Interviewer: The target is bacterial uroporphyrin-III C-methyltransferase. Its sequence is: MGTLSLKRAYVPPDPNDGIRLLIDRLWPRGVSRSEAAIDCWMKEIAPSVPLRKWFGHDPARFAEFSERYREELDENPEAVAQLCDMVRQHDVTLVYAARDPHINHARVLAEYLAEHECSPNATT

The starting antibody Fv is: VH: EVQLVQSGAEVKKPGSSVKVSCKASGYTFGVYLISWVRQAPGQGLEWMGVIIPLNGNTNYAQKFQGRVTITADESTSTAYMELSSLRSEDTAVYYCAREDYDGFEYETYWGQGTLVTVSS VL: NFMLTQPHSVSESPGKTVTISCTRSSGSSSFQDAQWYQQRPGSAPTTVIYEGEETPSGVPDRFSGSIDSSSNSASLTISGLKTEDEADYYCQSEDSDSGYEVFGGGTKLTVL

Folding the sequences together gives this model.
């Protein structure tokens, strides 16, 4: 029903973003709550600390990161179900802090949701 | 190697302004946050504010609203902190610090500090 | 906004273990992220703990950190104390409401 979009925390909110979900474990540095306009902070959907540290945003590790993060999502059905319900009912933007718009966990999560029939394919 | 090199010590009179520079090297300047933190003699660290060079946005501690201006110049890889209407209580060492804002790296790199003395 | 409270000073003998507490004044959300900085006299601060428990490269493994959500606190533990550990230690966290960084008041560690 709704669209699923991805947006960096440092890009200004747009009324067309719909429900803005922060999917990082930590709050984006330097951004106030009012500036971020986050509707829900879903810390539990973020990659585990060990996986995040190992990945370190290294492009060479992204394929393996994607596999391991999907495994973590498979082990987290309650958080995934909550997110899936929101995406089915609303336009949703996944908000993330990572610098690289193509190599990040938000992209993996969007693909995972589409693969599990929670949403249409993620838009970039 | 990441380096933040600050301008030299300054002596200022009450009511004047000071502008401290912080020249960055060893990384892509615009990609990381720059914070400013000060420390009065014998006192603790006090956060003043931050600039997000990617979009130029700043966030200032309420105590410094209206007196502090933080800027960045991409062409010289230099951040600046200007504090106006100086008082004796503003005597402190002023630090710039590069912060990781991508949610994955949190190590902060500090400049060497700049002593600003405000005296009549 | 919240405040971070640290003991003003702590002391312990070489070879012993010391723990420095950092208590967050607001209980509305759990204490999930804390940094610890070491500052020797006349020097800039350096990071010894980030994300509550992680150590940067080059920091001895005798430095460790923890977060206790039930008491809304973070802790820095230094085992096998050495005289070079004598310094001021600051905890720091970010207030997500304002986007401000908050520092604790600092703790002076004396190694006797």

Where does it sit?

Designer: On arginine-rich loops and neighbouring helices. Every structure and binding outcome here is predicted, with no measurement behind it. Numbering runs sequentially along each chain; binder residues carry VH or VL, and the rest are the target's.

Interviewer: VH Asn59 grazes Gly30 and Ser32, and VL Glu101 salt-bridges Arg29. Does VH p.Asn59Arg with VL p.Glu101Asp outperform our baseline, the starting design?

Designer: No, they are predicted to perform alike. The arginine bonds to Gly30's backbone and pairs with Glu35, perhaps offsetting lost salt bridges to Arg29 and Arg99.

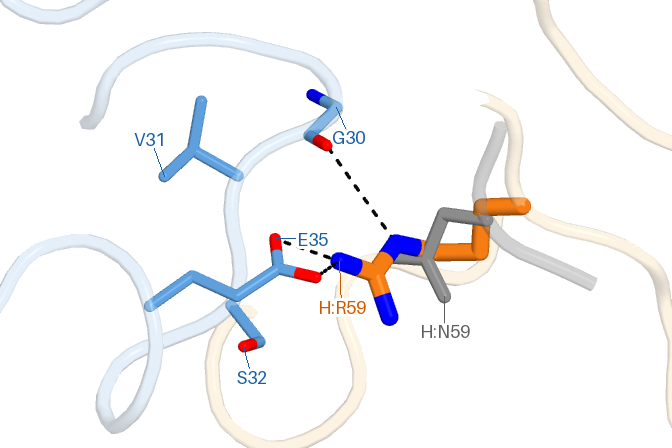
VH p.Asn59Arg, old side chain gray and new orange, with target Gly30, Ser32 and Glu35 in blue. In every panel, a dashed line is a polar contact in that particular model; the discussion ignores those that don't recur across predictions.

Interviewer: VL Tyr50 brushes Lys53, and VL Asp97 holds Arg33 by backbone and charge. What happens with VL p.Tyr50Phe and p.Asp97Glu?

Designer: Predicted binding stays put. Glutamate keeps both links to Arg33, and phenylalanine gives up only a marginal contact.

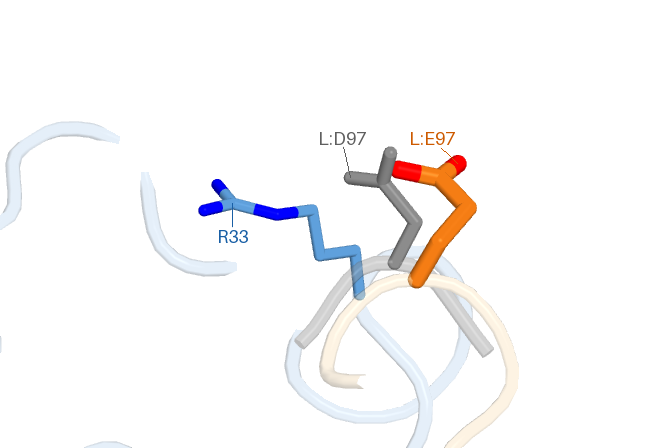
VL p.Asp97Glu beside target Arg33.

Interviewer: VH Asn55 hydrogen-bonds Tyr10's backbone, and the VH Gly103 backbone bonds to Arg52. What's the likely effect of VH p.Asn55Pro and p.Gly103Arg?

Designer: Likely no real change in the predictions. Proline rests against Tyr10. Arginine adds packing and a bond to Trp27's backbone, but repulsion from Arg29 may cancel that.

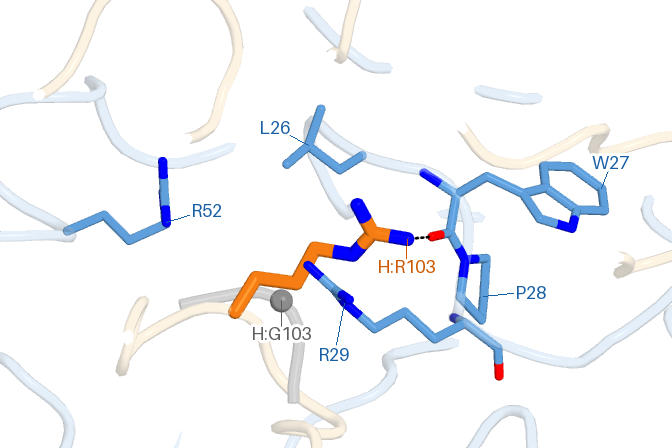
VH p.Gly103Arg among target Leu26, Trp27, Arg29 and Arg52.

Interviewer: VH Asp102 salt-bridges Arg99, while VL Ser96 touches Trp27 and hydrogen-bonds Arg33. Can I order VH p.Asp102Thr with VL p.Ser96Arg without losing binding?

Designer: No, binding is expected to drop. No reliable pose emerges, so contacts can't explain it, though removing an acid and adding a base plausibly suits this positive surface poorly.

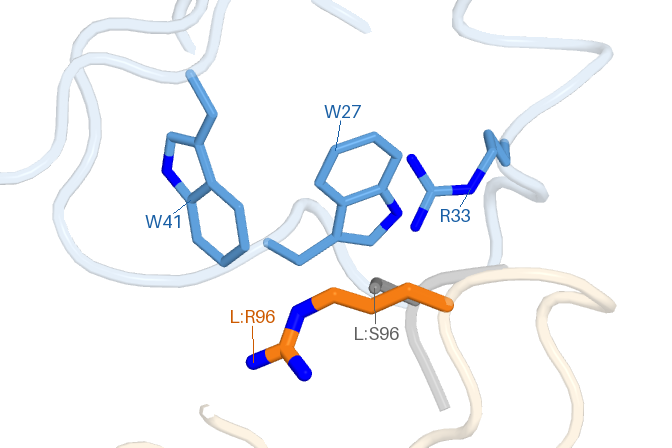
VL p.Ser96Arg with target Trp27, Arg33 and Trp41.

Interviewer: VH Phe104 lies against Arg52 and His57. Would VH p.Phe104Ser, plus VH p.Asp102Tyr at that Arg99 bridge, bind weaker or stronger?

Designer: Weaker, the predictions say. Tyrosine meets Ala97 instead of Arg99, and serine finds no lasting partner. Either edit could be responsible.

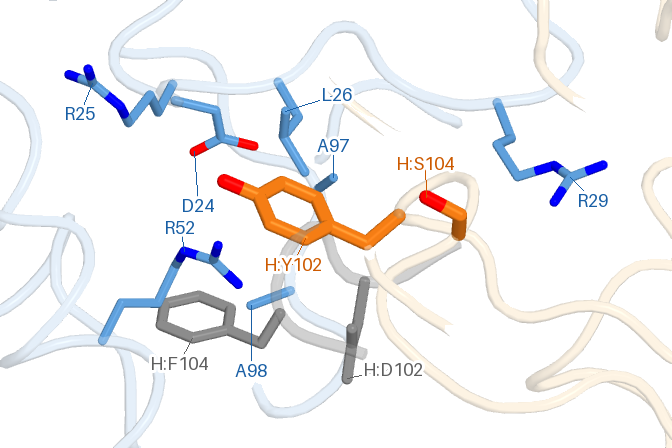
VH p.Asp102Tyr and p.Phe104Ser near target Arg52, Ala97 and Ala98.

Interviewer: VL Gln35 grazes Arg29. Is VL p.Gln35Trp an improvement, together with VH p.Asn55Asp and p.Asp102Ser at the Tyr10 and Arg99 contacts?

Designer: No, modelled binding is neither better nor worse. Tryptophan packs against Arg29, possibly compensating as the Tyr10 bond and salt bridges to Arg99 and Arg29 disappear.

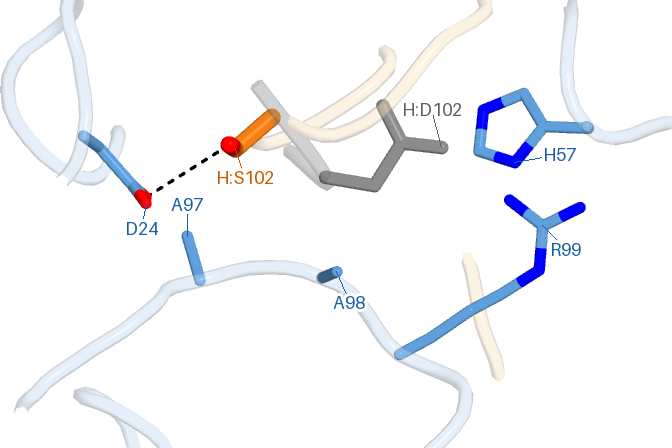
VH p.Asp102Ser near target Ala97, Ala98 and Arg99.

Interviewer: VH Leu54 skims Arg8 and Tyr10. Does VH p.Leu54Ile, with VH p.Asn55Trp and p.Asp102Met at those same Tyr10 and Arg99 contacts, outperform the baseline?

Designer: No, it is predicted to underperform by a wide margin. Its placement is too uncertain to read contacts from; two bulky replacements for small polar residues may simply not fit.

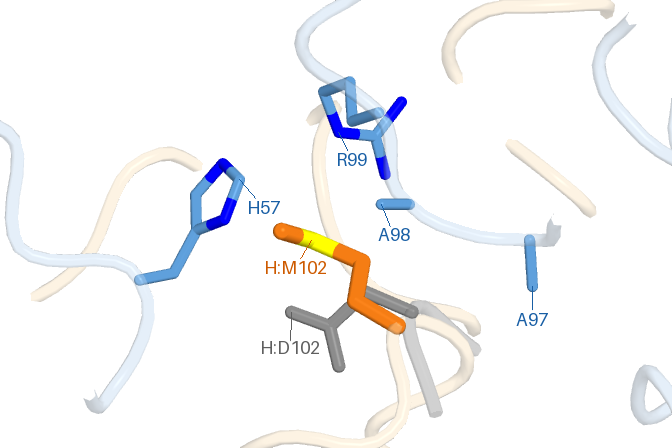
VH p.Asp102Met with target His57, Ala97 and Arg99.

Interviewer: VL Asp33 touches Leu26 and salt-bridges Arg29. What happens with VL p.Asp33Tyr, plus VL p.Tyr50Phe by Lys53 and VL p.Asp97Pro at Arg33?

Designer: Computed binding decreases. Tyrosine hydrogen-bonds Arg29 without pairing its charge, and VL positions 96 and 97 both lose their bonds to Arg33. Proline, lacking a backbone NH, may disrupt that pairing.

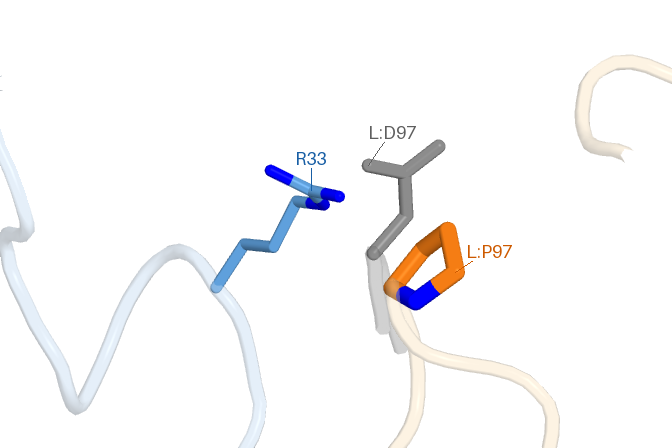
VL p.Asp97Pro beside target Arg33.

Interviewer: VH Tyr101 leans on Arg29, and VL Ser96 contacts Trp27 and Arg33. What's the likely effect of VH p.Tyr101Asp with VL p.Ser96Tyr?

Designer: No real change is predicted. Aspartate meets Tyr10, and the new tyrosine reaches Trp27 and Trp41. That packing may balance VL Asp33's lost bridge to Arg29.

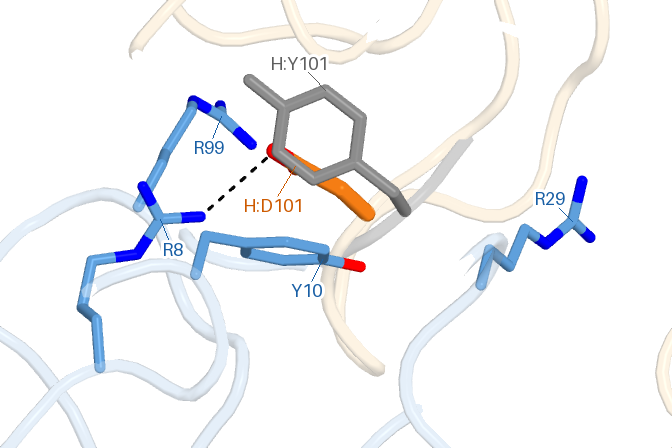
VH p.Tyr101Asp among target Arg8, Tyr10 and Arg29.

Interviewer: Take the VH residues by Gly30, Arg29 and Arg52 again. Can I safely order VH p.Asn59Val, p.Tyr101Asn and p.Gly103Pro?

Designer: Yes, predicted binding holds steady. Valine makes little contact, asparagine bonds to Trp27's backbone, and proline keeps the Arg52 bond while adding packing. The contacts don't explain why nothing is gained.

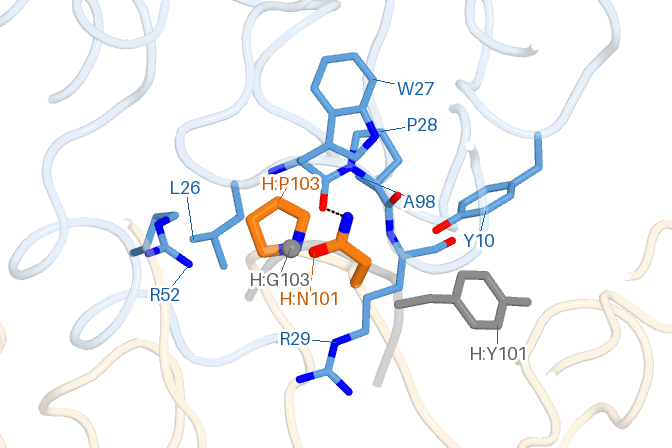
VH p.Tyr101Asn and p.Gly103Pro with target Trp27, Arg29 and Arg52.

Interviewer: VL Glu54 rests on Lys53. Would VL p.Glu54Leu, with VL p.Ser96Ile at Trp27 and Arg33, bind weaker or stronger?

Designer: Stronger, by prediction, so both edits enter the baseline. Leucine meets Val49, and isoleucine packs against Trp27 and Arg33, keeping its backbone bond although VL Asp97 loses its own. Better nonpolar contact probably helps, at either position or both.

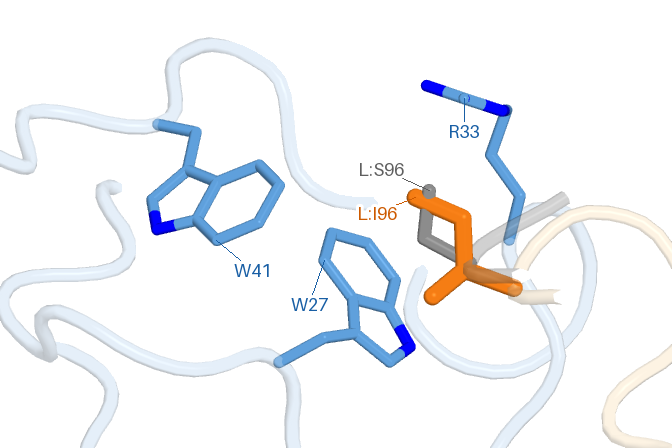
VL p.Ser96Ile with target Trp27, Arg33 and Trp41.

Interviewer: Is reversing that isoleucine with VL p.Ile96Ser an improvement, if VL p.Glu101Leu also replaces an acid bridging Arg29?

Designer: No, a predicted regression. Serine loses the Arg33 packing, leucine makes no stable contact, and VL Gln92 stops bonding to Arg29. Losing the VL Glu101 bridge is tolerated in the aspartate variant, so the missing isoleucine or the nonpolar leucine may matter more.

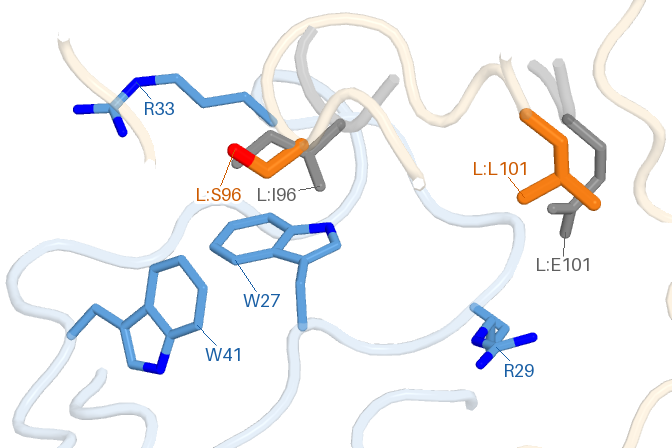
VL p.Ile96Ser and p.Glu101Leu with target Trp27, Arg29 and Arg33.

Interviewer: VH Tyr101 now just grazes Ala97, while VL Glu94 touches Arg29 and bonds to Gly30's backbone. Does VH p.Tyr101Leu with VL p.Glu94Gln outperform the baseline?

Designer: Yes, it outperforms in the predictions, and both edits carry forward. Leucine packs against Tyr10, and glutamine, whose amide can donate hydrogen bonds, adds one to Pro28's backbone. Together they apparently outweigh lost bridges to Arg29 and Arg99.

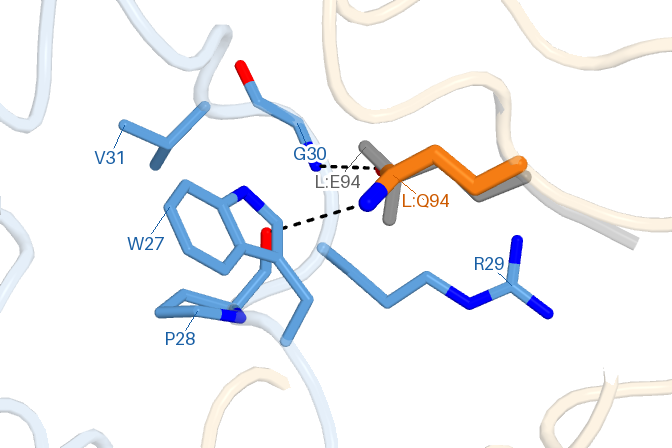
VL p.Glu94Gln beside target Pro28, Arg29 and Gly30.

Interviewer: VH Val31 touches Arg99, VH Glu99 salt-bridges Arg29, and VL Ser30 has no regular partner. What happens with VH p.Val31Asp, VH p.Glu99Leu and VL p.Ser30Gly?

Designer: Predicted binding increases, making this the baseline. The new aspartate and VH Asp100 both bridge Arg99, leucine lies against Arg29, and glycine skims Lys43. Charge pairing at Arg99 is a plausible reason, though no edit is isolated.

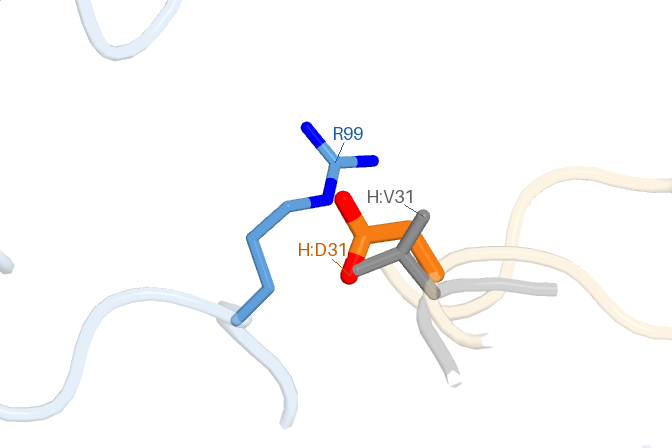
VH p.Val31Asp beside target Arg99.

Interviewer: VH Tyr106 now brushes Arg29, and VL Asp97 salt-bridges Arg33. Can I order VH p.Tyr106Trp with VL p.Asp97Gln without losing binding?

Designer: Yes, it is expected to hold. Tryptophan finds no steady partner. Glutamine's packing and backbone bond with Arg33 may make up for its missing charge and for losses at Arg99, Arg52 and Lys53.

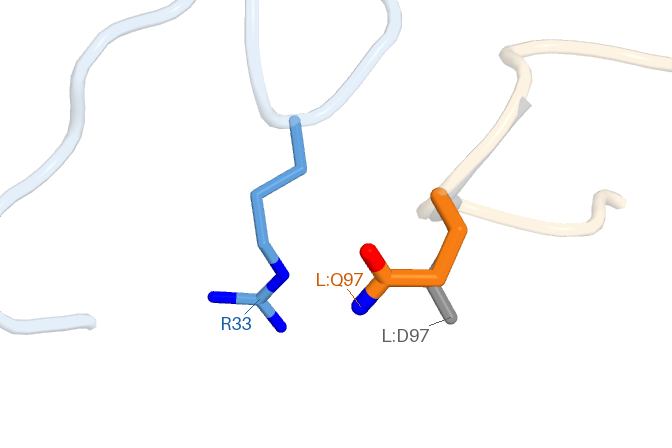
VL p.Asp97Gln beside target Arg33.

Interviewer: VH Leu101 contacts Tyr10, and VH Phe104 still lies against Arg52 and His57. Would VH p.Leu101Asp with p.Phe104Gly bind weaker or stronger?

Designer: Probably neither; they are modelled as roughly equal. Aspartate hydrogen-bonds Tyr10 and Arg29's backbone, and glycine's backbone bonds to Arg52, perhaps replacing the ring's packing and VH Asp31's lost bridge.

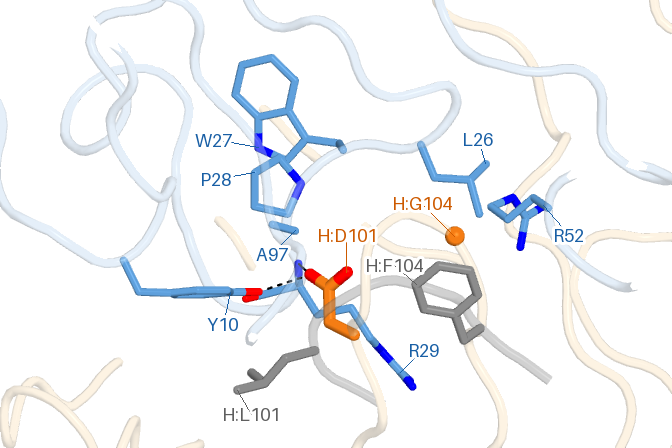
VH p.Leu101Asp and p.Phe104Gly with target Tyr10, Arg29 and Arg52.

Interviewer: Which variant ranks best overall?

Designer: The one carrying VH p.Val31Asp, p.Glu99Leu and p.Tyr101Leu with VL p.Ser30Gly, p.Glu54Leu, p.Glu94Gln and p.Ser96Ile. It is predicted to bind far better than the start, with a confidently modelled interface.

Its sequence is: VH: EVQLVQSGAEVKKPGSSVKVSCKASGYTFGDYLISWVRQAPGQGLEWMGVIIPLNGNTNYAQKFQGRVTITADESTSTAYMELSSLRSEDTAVYYCARLDLDGFEYETYWGQGTLVTVSS VL: NFMLTQPHSVSESPGKTVTISCTRSSGSSGFQDAQWYQQRPGSAPTTVIYEGELTPSGVPDRFSGSIDSSSNSASLTISGLKTEDEADYYCQSQDIDSGYEVFGGGTKLTVL

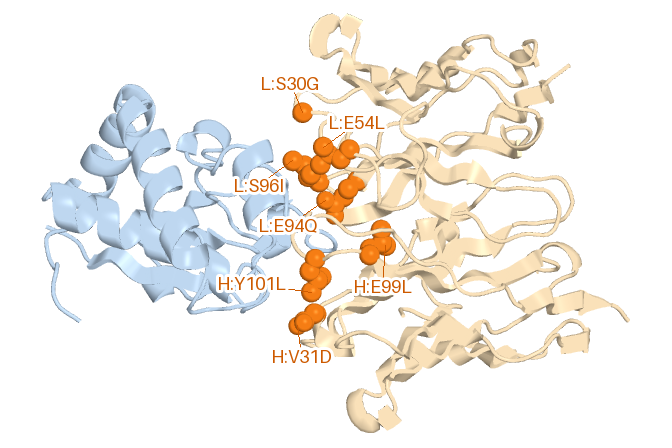
The final complex, target pale blue and binder pale orange, with side chains that differ from the start as orange spheres.

Interviewer: So what does this target want from a binder?

Designer: The predictions favor selective charge pairing combined with nonpolar packing. Acids at VH 31, 100 and 102 surround Arg99, and VL Glu51 pairs with Arg52 and Lys53. Arg29 can do without salt bridges, lying instead against leucines at VH 33 and 99.

They also favor aliphatic side chains at VH 101 against Tyr10, VL 54 by Val49 and Lys53, and VL 96 against Trp27 and Arg33, plus an amide at VL 94 facing Gly30's backbone. VH 101, 103 and 104 tolerate varied chemistry, and VL 97 accepts either acid or glutamine.

They argue against residues larger than aspartate or branched like threonine at VH 102, arginine at VL 96, and proline at VL 97. Because every variant combines edits, each of these preferences remains an inference.